# Editing an antibody against a Ferrimicrobium DUF5615 protein

A helical leucine, flanked by an aspartate and a glycine, lay within reach of several antibody side chains at once. It belonged to the target, a DUF5615 domain-containing protein from Ferrimicrobium, of which the sequence here may be a single domain. The binder was an antibody Fv, made of heavy and light variable domains. All structures and outcomes below were computed, and none came from an experiment.

Target sequence: MQFVVDAQLPPALARWITCQGYDALHLIDLGMLGAKDQEIWALGRHEGSIIVSKDSDFAALSLSDNQGPPVLWLRLANCRTPELIRILTPLWPLAIDRLTDGEKLVELRG

Starting Fv: VH: EVQLQQSGPELVKPGASVKISCKASGYDDDFYSFNWVKQSHGKNLEWIGLIIPLNDFIRYNQKFKGKATLTVDKSSRTAYMELLSLTSEDSAVYYCARSRMLRTYMDVWGAGTTVTVSS VL: DIQMTQTTSSLSASLGDRVTISCRASQDIMNRAHWYQQKPDGTVNLLIFYASRLHSGVPSRFSGSGSGTDYSLTISNLEQEDIATYFCQQHLGQRSTFGGGTKLEIK

Predicted starting complex, target first:
Amino acid sequence: MQFVVDAQLPPALARWITCQGYDALHLIDLGMLGAKDQEIWALGRHEGSIIVSKDSDFAALSLSDNQGPPVLWLRLANCRTPELIRILTPLWPLAIDRLTDGEKLVELRG
Amino acid sequence: EVQLQQSGPELVKPGASVKISCKASGYDDDFYSFNWVKQSHGKNLEWIGLIIPLNDFIRYNQKFKGKATLTVDKSSRTAYMELLSLTSEDSAVYYCARSRMLRTYMDVWGAGTTVTVSS
Amino acid sequence: DIQMTQTTSSLSASLGDRVTISCRASQDIMNRAHWYQQKPDGTVNLLIFYASRLHSGVPSRFSGSGSGTDYSLTISNLEQEDIATYFCQQHLGQRSTFGGGTKLEIK
Repeated sequence: MQFVVDAQLPPALARWITCQGYDALHLIDLGMLGAKDQEIWALGRHEGSIIVSKDSDFAALSLSDNQGPPVLWLRLANCRTPELIRILTPLWPLAIDRLTDGEKLVELRG
Repeated sequence: EVQLQQSGPELVKPGASVKISCKASGYDDDFYSFNWVKQSHGKNLEWIGLIIPLNDFIRYNQKFKGKATLTVDKSSRTAYMELLSLTSEDSAVYYCARSRMLRTYMDVWGAGTTVTVSS
Repeated sequence: DIQMTQTTSSLSASLGDRVTISCRASQDIMNRAHWYQQKPDGTVNLLIFYASRLHSGVPSRFSGSGSGTDYSLTISNLEQEDIATYFCQQHLGQRSTFGGGTKLEIK
């Protein structure tokens, strides 16, 4: 299971996901901070990667394209990285279970 | 089948520069990177850096900044590495290797290009 | 930078033997260890990625194991074609580093 973390989320989230035992890269690691959503979508699809984003645009793409990559949609209040990770830590096992079960859009609310 | 064809051996004088190439064939998408790796005789492999043809993004090993310059011609799927101000320490076999953009392992390697710096 | 150490620089073994090549990282690399075979003619092939995953087309006598800082490559039932130098690699974060290599020779 592999993740690509969208530009609006902190790079440290990708490292935290790696600490949880999964592959994760942030778009900064690919020179893609200015990439269009469709470019990120194509990357996720071709590489079999889960897109992690706060942006509803990937949720909308998931609903319109059933052949696209899975999306982990973080519907969390704006917060600093330590708070983001603290909120995600108890939710992470549930997110993993739903993604493992084949859900294409997994929405997390704080 | 993805293949990487590297340019032939180079014999160069100290102080000169050299540009070597790596042509990719068998690709069906643009979601890959070219890596460059140096191997000195009897020494470890050293990662020089990578270039992503999709957006020309380059990441260098800090040790090789100023020594190596990476470029790519996306239309010909050919990566280039230029080595500047050559010394005997630059004599090595230089490999190009490809990774998928989201992977950190190099799944396809070129045959290597021998660069010999001699006076 | 994360250092990768292969303390055994050369190893001699007989055909049919089981050999284990070790690699140690200077910090936890979270199973981001990869193994490569370099044949005497210079050809380099990926064997194992993410510590234990066998690359497509690689014989099942190759296996990888380890976690944290300690990783190993095992070759069971050694064959003549396995004469090569074996390198481990890590890529956690911004930069890739390789171990010093272990040259495998047949007695």

Numbering runs sequentially along each chain, without antibody conventions. Binder residues are marked heavy or light.

In the starting model, that leucine, target Leu30, met heavy Ile52, Phe57, Met101 and Leu102. Heavy Phe31 rested on the target helix carrying Leu43 and His46. Heavy Arg100 paired with target Glu47, while heavy Arg103 and light Arg32 paired with target Asp23. Each step edited the best design so far, called the template, and was compared with it.

## Step 1: light Met30Ala

Light Met30Ala left computed binding about level. In CDR-L1, the methionine had lain against target Thr18 and Cys19, and alanine reached only Thr18. The long side chain's contact with Cys19 apparently added little. The template stayed as it was.

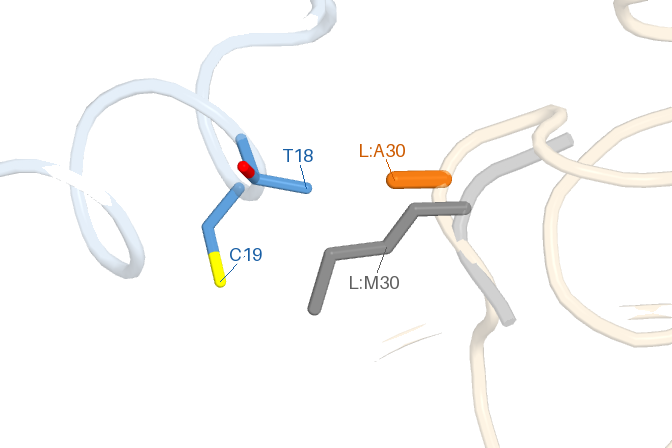
Light Met30Ala beside target Thr18 and Cys19, with the old side chain in gray, the new one in orange and target residues in blue. Each close-up shows one of several predicted models, with close polar atoms joined by dashes; the text counts only contacts that most of the models share.

## Step 2: heavy Phe57Tyr

With heavy Phe57Tyr, the modelled interaction was essentially unchanged. This CDR-H2 ring had covered target Asp29, Leu30 and Gly31, whereas tyrosine covered just the latter two. Its hydroxyl found no hydrogen-bond partner on the target, which may explain why it offered no advantage. The edit was not kept.

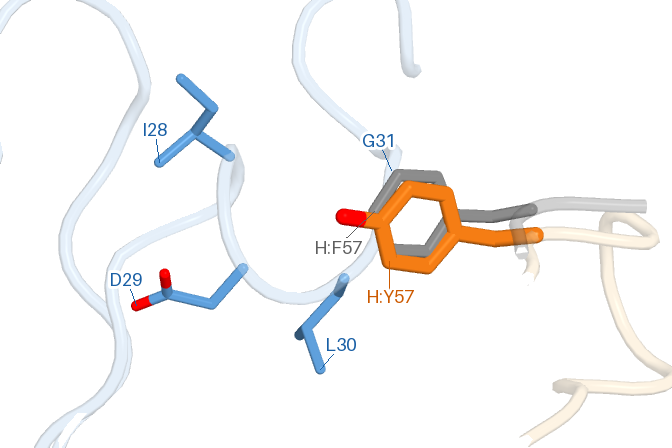
Heavy Phe57Tyr near target Asp29, Leu30 and Gly31.

## Step 3: light Met30Lys and Leu92Phe

Light Met30Lys and Leu92Phe together came out ahead in the prediction. In CDR-L3, leucine had only grazed target Thr18, but the larger phenylalanine settled against it. Lysine kept the Cys19 contact and gave up Thr18. Heavy Arg103 lost its salt bridge to target Asp23, while gaining packing against Gln2 and a hydrogen bond to the Glu47 backbone.

Better coverage of the threonine was a plausible cause, though neither edit was tested alone. Both entered the template.

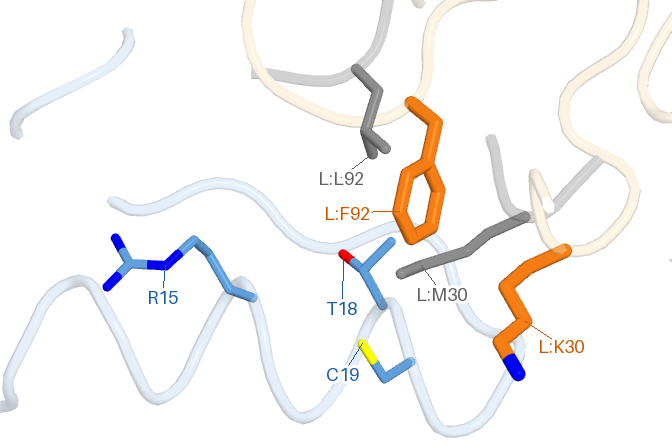
Light Met30Lys and Leu92Phe with target Arg15, Thr18 and Cys19.

## Step 4: heavy Arg59Lys and light Phe92His

Combining heavy Arg59Lys with light Phe92His made little difference to predicted binding. The CDR-H2 arginine had engaged target Asp29 through a backbone hydrogen bond and a salt bridge, and the shorter lysine scarcely reached it. Histidine touched target Cys19 as well as Thr18, and light Lys30 gained a hydrogen bond to the Cys19 backbone. Gains and losses may have cancelled. The template was retained.

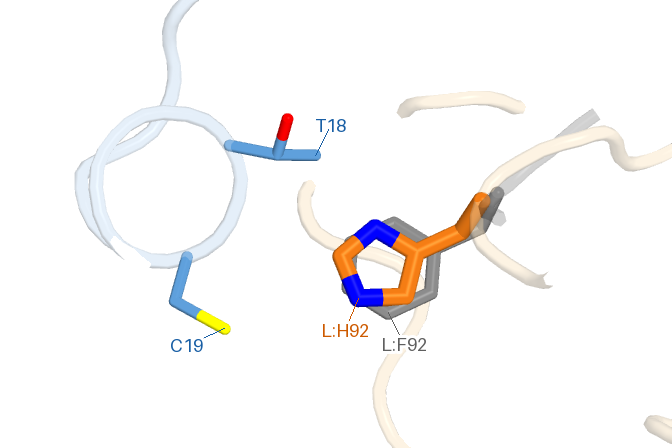
Light Phe92His beside target Thr18 and Cys19.

## Step 5: heavy Ile52Val and Asn55Lys

Heavy Ile52Val with Asn55Lys made the modelled interaction much weaker, and the antibody could no longer be placed reliably. In the template's CDR-H2, isoleucine leaned on target Leu30, while asparagine hydrogen-bonded to the backbone of Leu30 and Gly31. Valine has less reach, and a long, flexible lysine is a poor mimic of a compact amide. Either change could have contributed, and both were discarded.

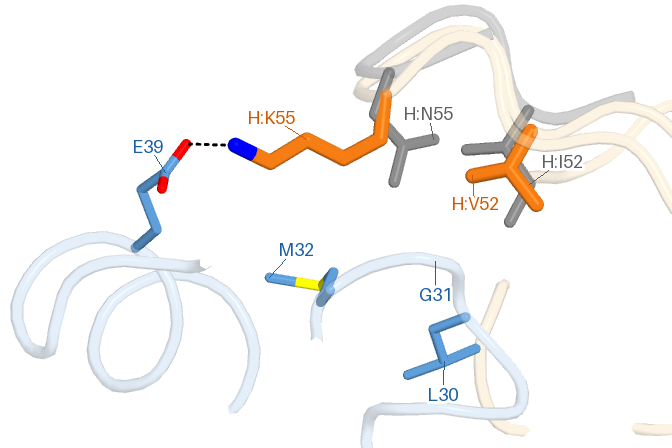
Heavy Asn55Lys and Ile52Val near target Leu30, Gly31, Met32 and Glu39.

## Step 6: heavy Phe31Tyr and Leu102His

Computed binding went down with heavy Phe31Tyr and Leu102His. The CDR-H1 ring kept target Leu43 and His46 but exchanged Ala42 for Glu47. In CDR-H3, leucine had touched target Leu30, Leu43 and Glu47. Histidine kept only Glu47 of these and met Gln2 and Leu25, while heavy Arg103 stopped packing against Gln2.

Losing nonpolar contact with the two target leucines looked costly, although this pair alone could not separate the effects. Neither edit was adopted.

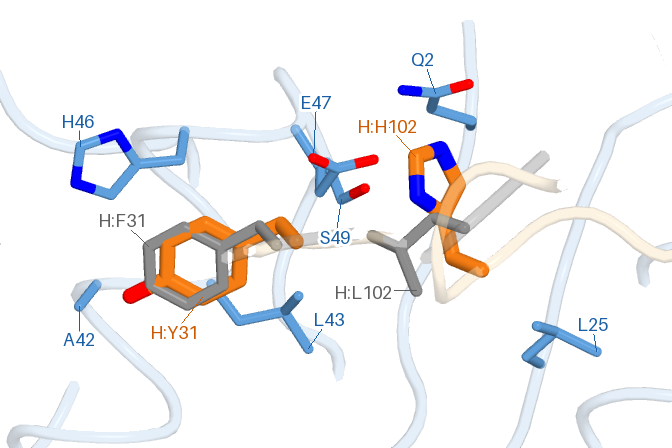
Heavy Leu102His and Phe31Tyr among target Gln2, Leu25, Leu43, His46 and Glu47.

## Step 7: heavy Asn55His and light Phe92Tyr

The modelled interface deteriorated under heavy Asn55His and light Phe92Tyr. Histidine lost the asparagine's hydrogen bonds to the backbone of target Leu30 and Gly31, and merely brushed Gly31, Met32, Ala35 and Glu39. Tyrosine sat against target Thr18 as phenylalanine had. The missing hydrogen bonds were the more obvious suspect, but a cost from the tyrosine could not be excluded. The template stood.

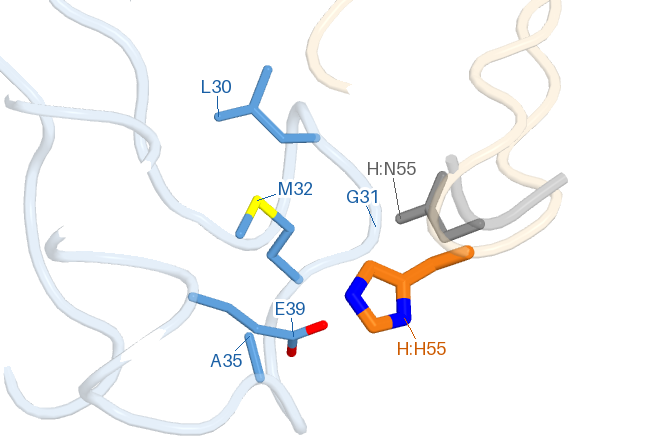
Heavy Asn55His with target Leu30, Gly31, Met32, Ala35 and Glu39.

## Step 8: heavy Arg100Pro

Heavy Arg100Pro was expected to hurt binding. The CDR-H3 arginine had lain along target Glu47 and formed a salt bridge with it, whereas proline hardly made contact. Heavy Arg103 also lost its hydrogen bonds to target Gln2 and the Glu47 backbone.

New contacts from heavy Asp29 to target His46, and from heavy Leu102 to target Val4, did not compensate. Proline probably did harm both by removing the charge and by constraining the loop, and it was rejected.

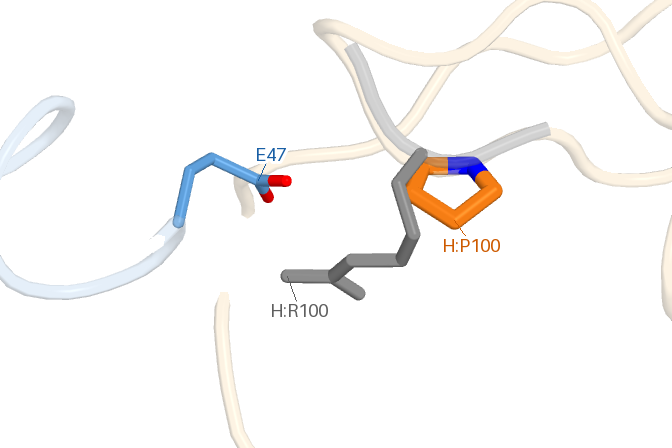
Heavy Arg100Pro opposite target Glu47.

## Step 9: heavy Leu102Phe

The heavy Leu102Phe variant fell behind in the prediction. Phenylalanine retained the leucine's contacts with target Leu30, Leu43 and Glu47 and added Gln2, Val4, Leu25 and Ser49. Heavy Phe31 also reached Glu47. However, heavy Arg103 lost its packing against Gln2 and its hydrogen bond to the Glu47 backbone.

As with histidine, a ring here may have crowded the neighbouring arginine. Touching more of the target did not ensure a better fit, so leucine stayed.

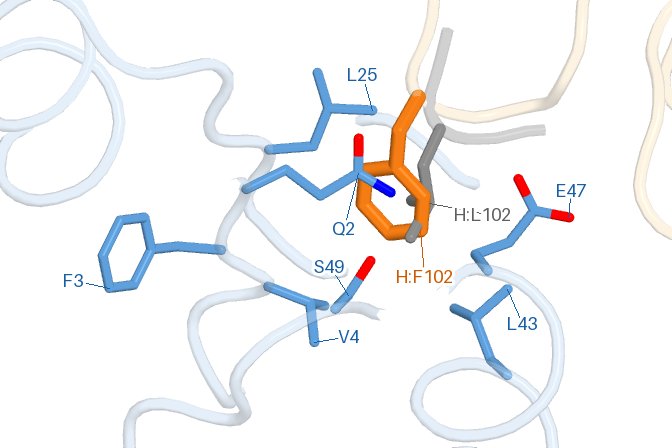
Heavy Leu102Phe among target Gln2, Val4, Leu25, Leu43, Glu47 and Ser49.

## Step 10: heavy Phe31Tyr

On its own, heavy Phe31Tyr raised computed binding. The ring again exchanged target Ala42 for Glu47 while holding Leu43 and His46. Heavy Leu102 gained target Val4, and heavy Arg103 recovered its Asp23 salt bridge at the expense of its bond to the Glu47 backbone.

A ring with a polar tip plausibly suited this partly hydrophobic, partly charged helix face, although no hydrogen bond from the hydroxyl appeared. The result also identified Leu102His as the harmful edit in step 6. Tyrosine joined the template.

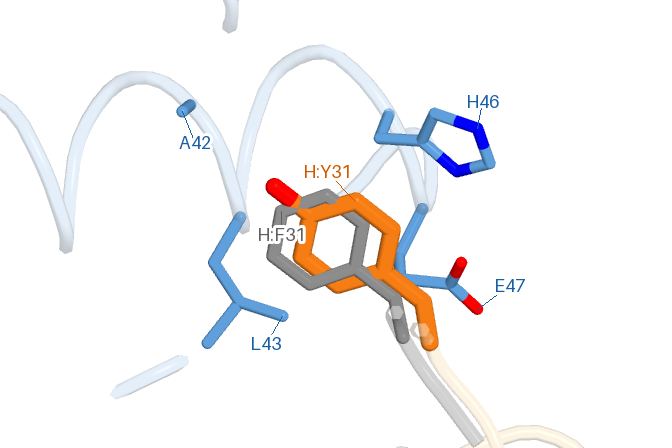
Heavy Phe31Tyr against target Ala42, Leu43, His46 and Glu47.

## Step 11: heavy Phe57Arg and Arg100Leu

Predicted binding dropped sharply with heavy Phe57Arg and Arg100Leu, leaving no trustworthy arrangement of the complex. The pair removed the ring over target Asp29, Leu30 and Gly31, along with the arginine that now bonded to His46 and Glu47. Leucine could supply neither that hydrogen bond nor that salt bridge. This agreed with step 8, but the share owed to each edit was unknown. Both were dropped.

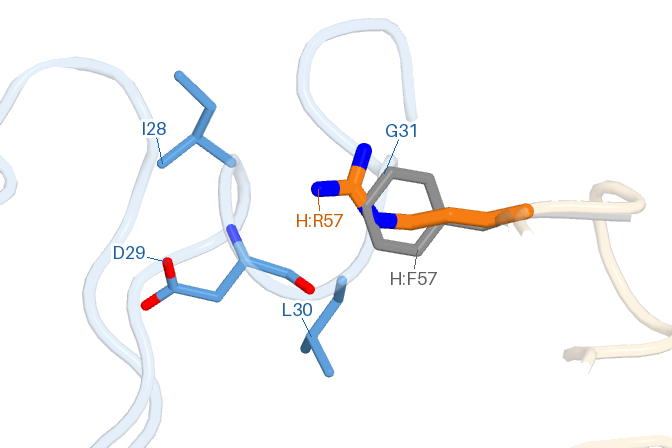
Heavy Phe57Arg near target Ile28, Asp29, Leu30 and Gly31.

## Step 12: heavy Met101Leu

The modelled interaction got weaker with heavy Met101Leu. In CDR-H3, methionine had spanned target Leu30 and Leu43, but leucine reached only Leu43. Next door, heavy Leu102 lost contact with both. Although the swap preserved hydrophobicity, the branched side chain seemed unable to fit where the longer, more pliable one had. Methionine remained.

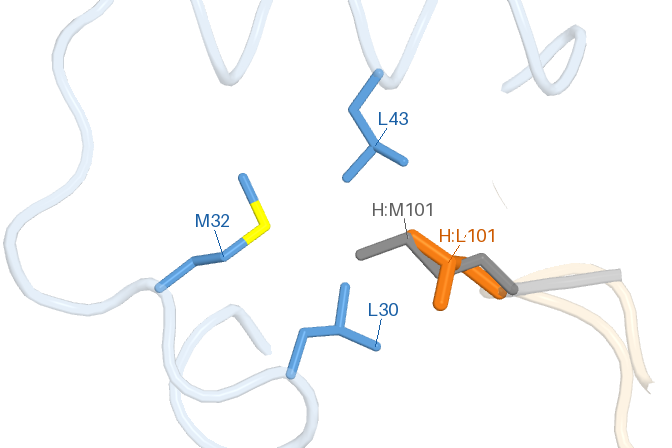
Heavy Met101Leu with target Leu30, Met32 and Leu43.

## Step 13: heavy Ile52Val and light Tyr50Lys

Heavy Ile52Val paired with light Tyr50Lys came out behind in the prediction. Valine failed to hold the isoleucine's contact with target Leu30. In CDR-L2, lysine still lay against target Asp23 and replaced the tyrosine's hydrogen bond with a salt bridge, but heavy Arg103 lost its own bridge to that aspartate.

With light Arg32 also nearby, another positive charge may simply have competed for the same carboxylate. The shortened valine was an equally possible cause, and the template was unchanged.

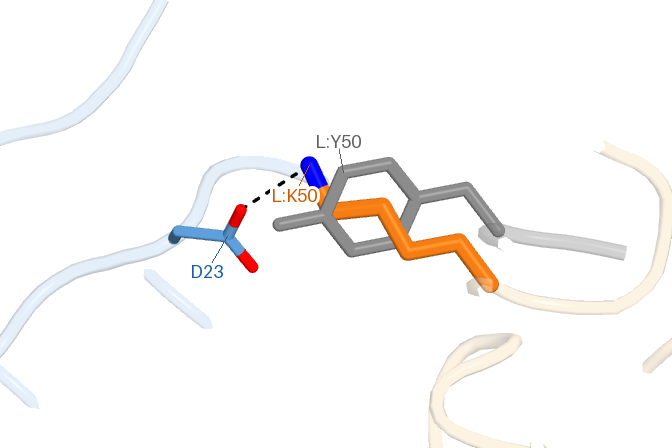
Light Tyr50Lys beside target Asp23.

## Step 14: heavy Arg59Ile and Leu102Pro

After heavy Arg59Ile and Leu102Pro, the modelled interface deteriorated severely and no dependable binding mode emerged. Isoleucine's side chain could not replace the arginine's hydrogen bond to the target Asp29 backbone. Proline removed a leucine nestled among target Gln2, Val4, Leu30, Leu43 and Glu47, and may also have distorted CDR-H3. The two effects could not be separated, and neither edit was carried forward.

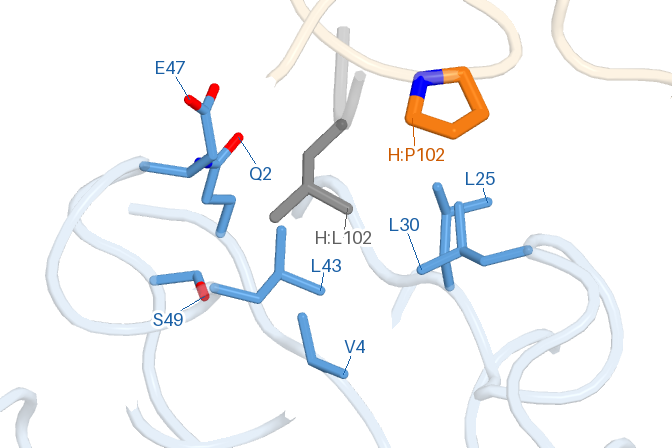
Heavy Leu102Pro, with the variant laid onto the earlier design's pose, among target Gln2, Val4, Leu30, Leu43 and Glu47.

## Step 15: heavy Tyr31Phe and Leu102Asp

Heavy Tyr31Phe and Leu102Asp were expected to hurt binding badly, and the position of the antibody became uncertain. Reverting the ring beside target Leu43, His46 and Glu47 only restored the template from step 3, so the collapse pointed to the aspartate. It would have put a negative charge among target Val4, Leu30 and Leu43, close to the like-charged Glu47. The pair was rejected.

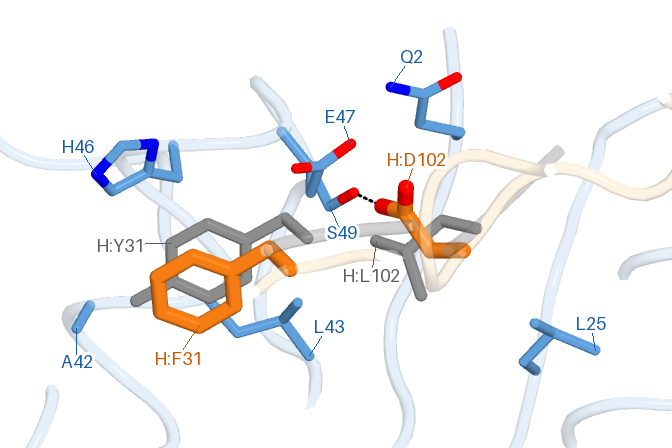
Heavy Leu102Asp and Tyr31Phe with target Gln2, Leu25, Leu43, His46 and Glu47.

## Step 16: heavy Arg103Asp and light Phe92Tyr

Computed binding fell steeply for heavy Arg103Asp with light Phe92Tyr. The CDR-H3 arginine had hydrogen-bonded to target Gln2 and paired with Asp23, while aspartate only skimmed Gln2. Tyrosine kept target Thr18 but lost Cys19, which phenylalanine touched in this template. Light Arg32 gained packing against Asp23.

Charge reversal beside the target's aspartate seemed the likelier cause, though the tyrosine had now appeared in two unfavorable pairs. The template was kept.

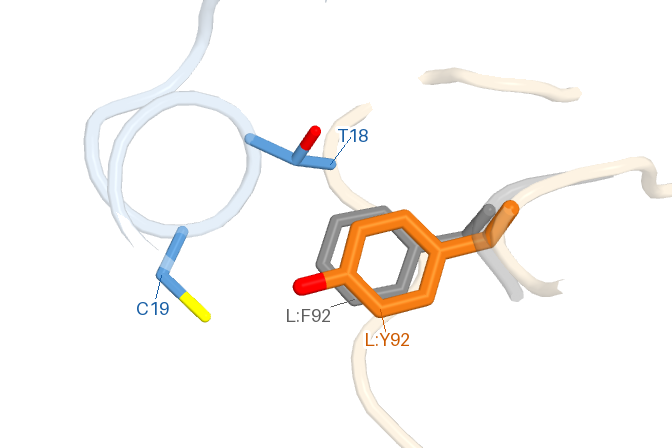
Light Phe92Tyr beside target Thr18 and Cys19.

## Step 17: heavy Tyr31Arg and Arg103Lys

Heavy Tyr31Arg and Arg103Lys left the design far behind in the prediction. The new arginine touched target Leu43 and His46 but lost Glu47, forming no salt bridge with it. Lysine preserved both the Gln2 hydrogen bond and the Asp23 salt bridge. Such modest contact changes did not explain so large a loss, though the flat shapes of the ring and guanidinium group may have mattered. Neither edit was retained.

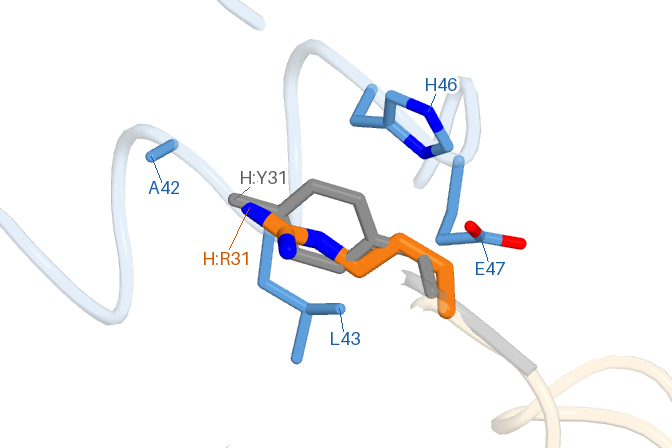
Heavy Tyr31Arg against target Ala42, Leu43, His46 and Glu47.

## Step 18: heavy Phe57His and Thr104Tyr

With heavy Phe57His and Thr104Tyr, the modelled interface improved. Histidine covered target Asp29, Leu30 and Gly31 as phenylalanine had, and added a hydrogen bond to the Asp29 backbone. In CDR-H3, threonine had made no lasting target contact, whereas tyrosine reached Leu25 on a target strand. Light Lys30 shifted from target Cys19 to Gly21.

Each edit added an interaction while preserving the hydrophobic centre, so either or both could have helped. Both entered the template.

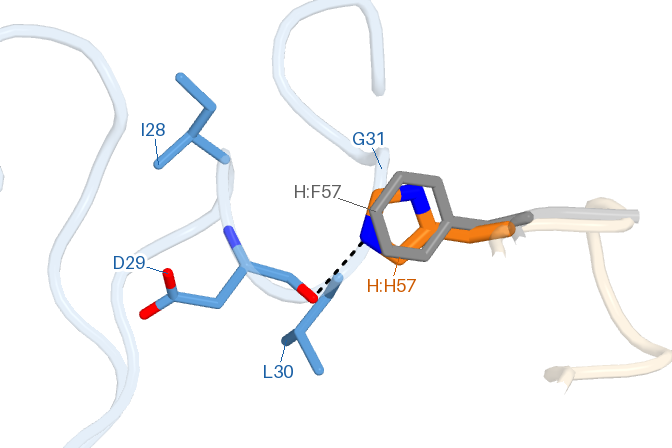
Heavy Phe57His near target Ile28, Asp29, Leu30 and Gly31.

## The resulting design

The design from step 18 was the best overall. It carried heavy Phe31Tyr, Phe57His and Thr104Tyr, with light Met30Lys and Leu92Phe. Its predicted binding was far stronger than that of the starting Fv, and its interface was modelled with confidence.

Final Fv: VH: EVQLQQSGPELVKPGASVKISCKASGYDDDYYSFNWVKQSHGKNLEWIGLIIPLNDHIRYNQKFKGKATLTVDKSSRTAYMELLSLTSEDSAVYYCARSRMLRYYMDVWGAGTTVTVSS VL: DIQMTQTTSSLSASLGDRVTISCRASQDIKNRAHWYQQKPDGTVNLLIFYASRLHSGVPSRFSGSGSGTDYSLTISNLEQEDIATYFCQQHFGQRSTFGGGTKLEIK

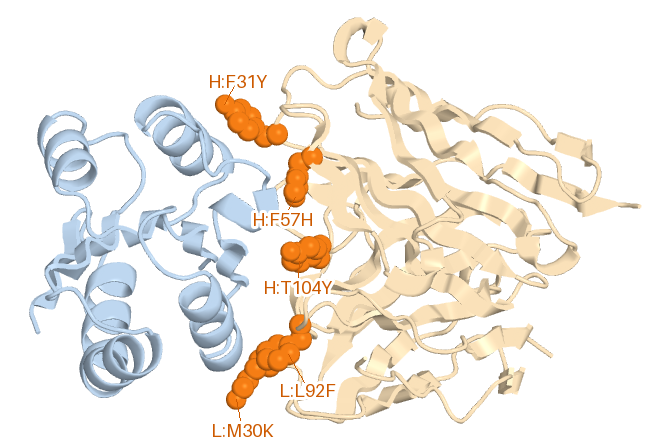
The whole final complex, with the target in pale blue, the binder in pale orange and side chains that differ from the start as orange spheres.

## What the target wanted from a binder

The predictions favored closely fitted aliphatic side chains over target Leu30 and Leu43. Methionine at heavy 101 outperformed leucine, and leucine at heavy 102 outperformed phenylalanine, histidine and aspartate. Isoleucine at heavy 52 held a Leu30 contact that valine did not.

Around this centre, they favored positive charge facing the target's acids: heavy Arg100 at Glu47, and heavy Arg103 and light Arg32 at Asp23, supported by light Tyr50. The target backbone from Asp29 to Gly31 took hydrogen bonds from heavy Asn55, His57 and Arg59.

At the rim, the predictions favored rings: heavy Tyr31 on the helix bearing target His46, heavy Tyr104 on Leu25, and light Phe92 on Thr18 and Cys19. Only the first was shown to help by itself. Light position 30 appeared tolerant.

The changes to avoid were proline at heavy 100, branching at heavy 101, and a ring or negative charge at heavy 102. Replacing heavy Asn55 or Arg103, putting proline at heavy 102 or arginine at heavy 31 or 57, and adding another positive charge at target Asp23 also looked unfavorable, though that evidence came only from paired edits.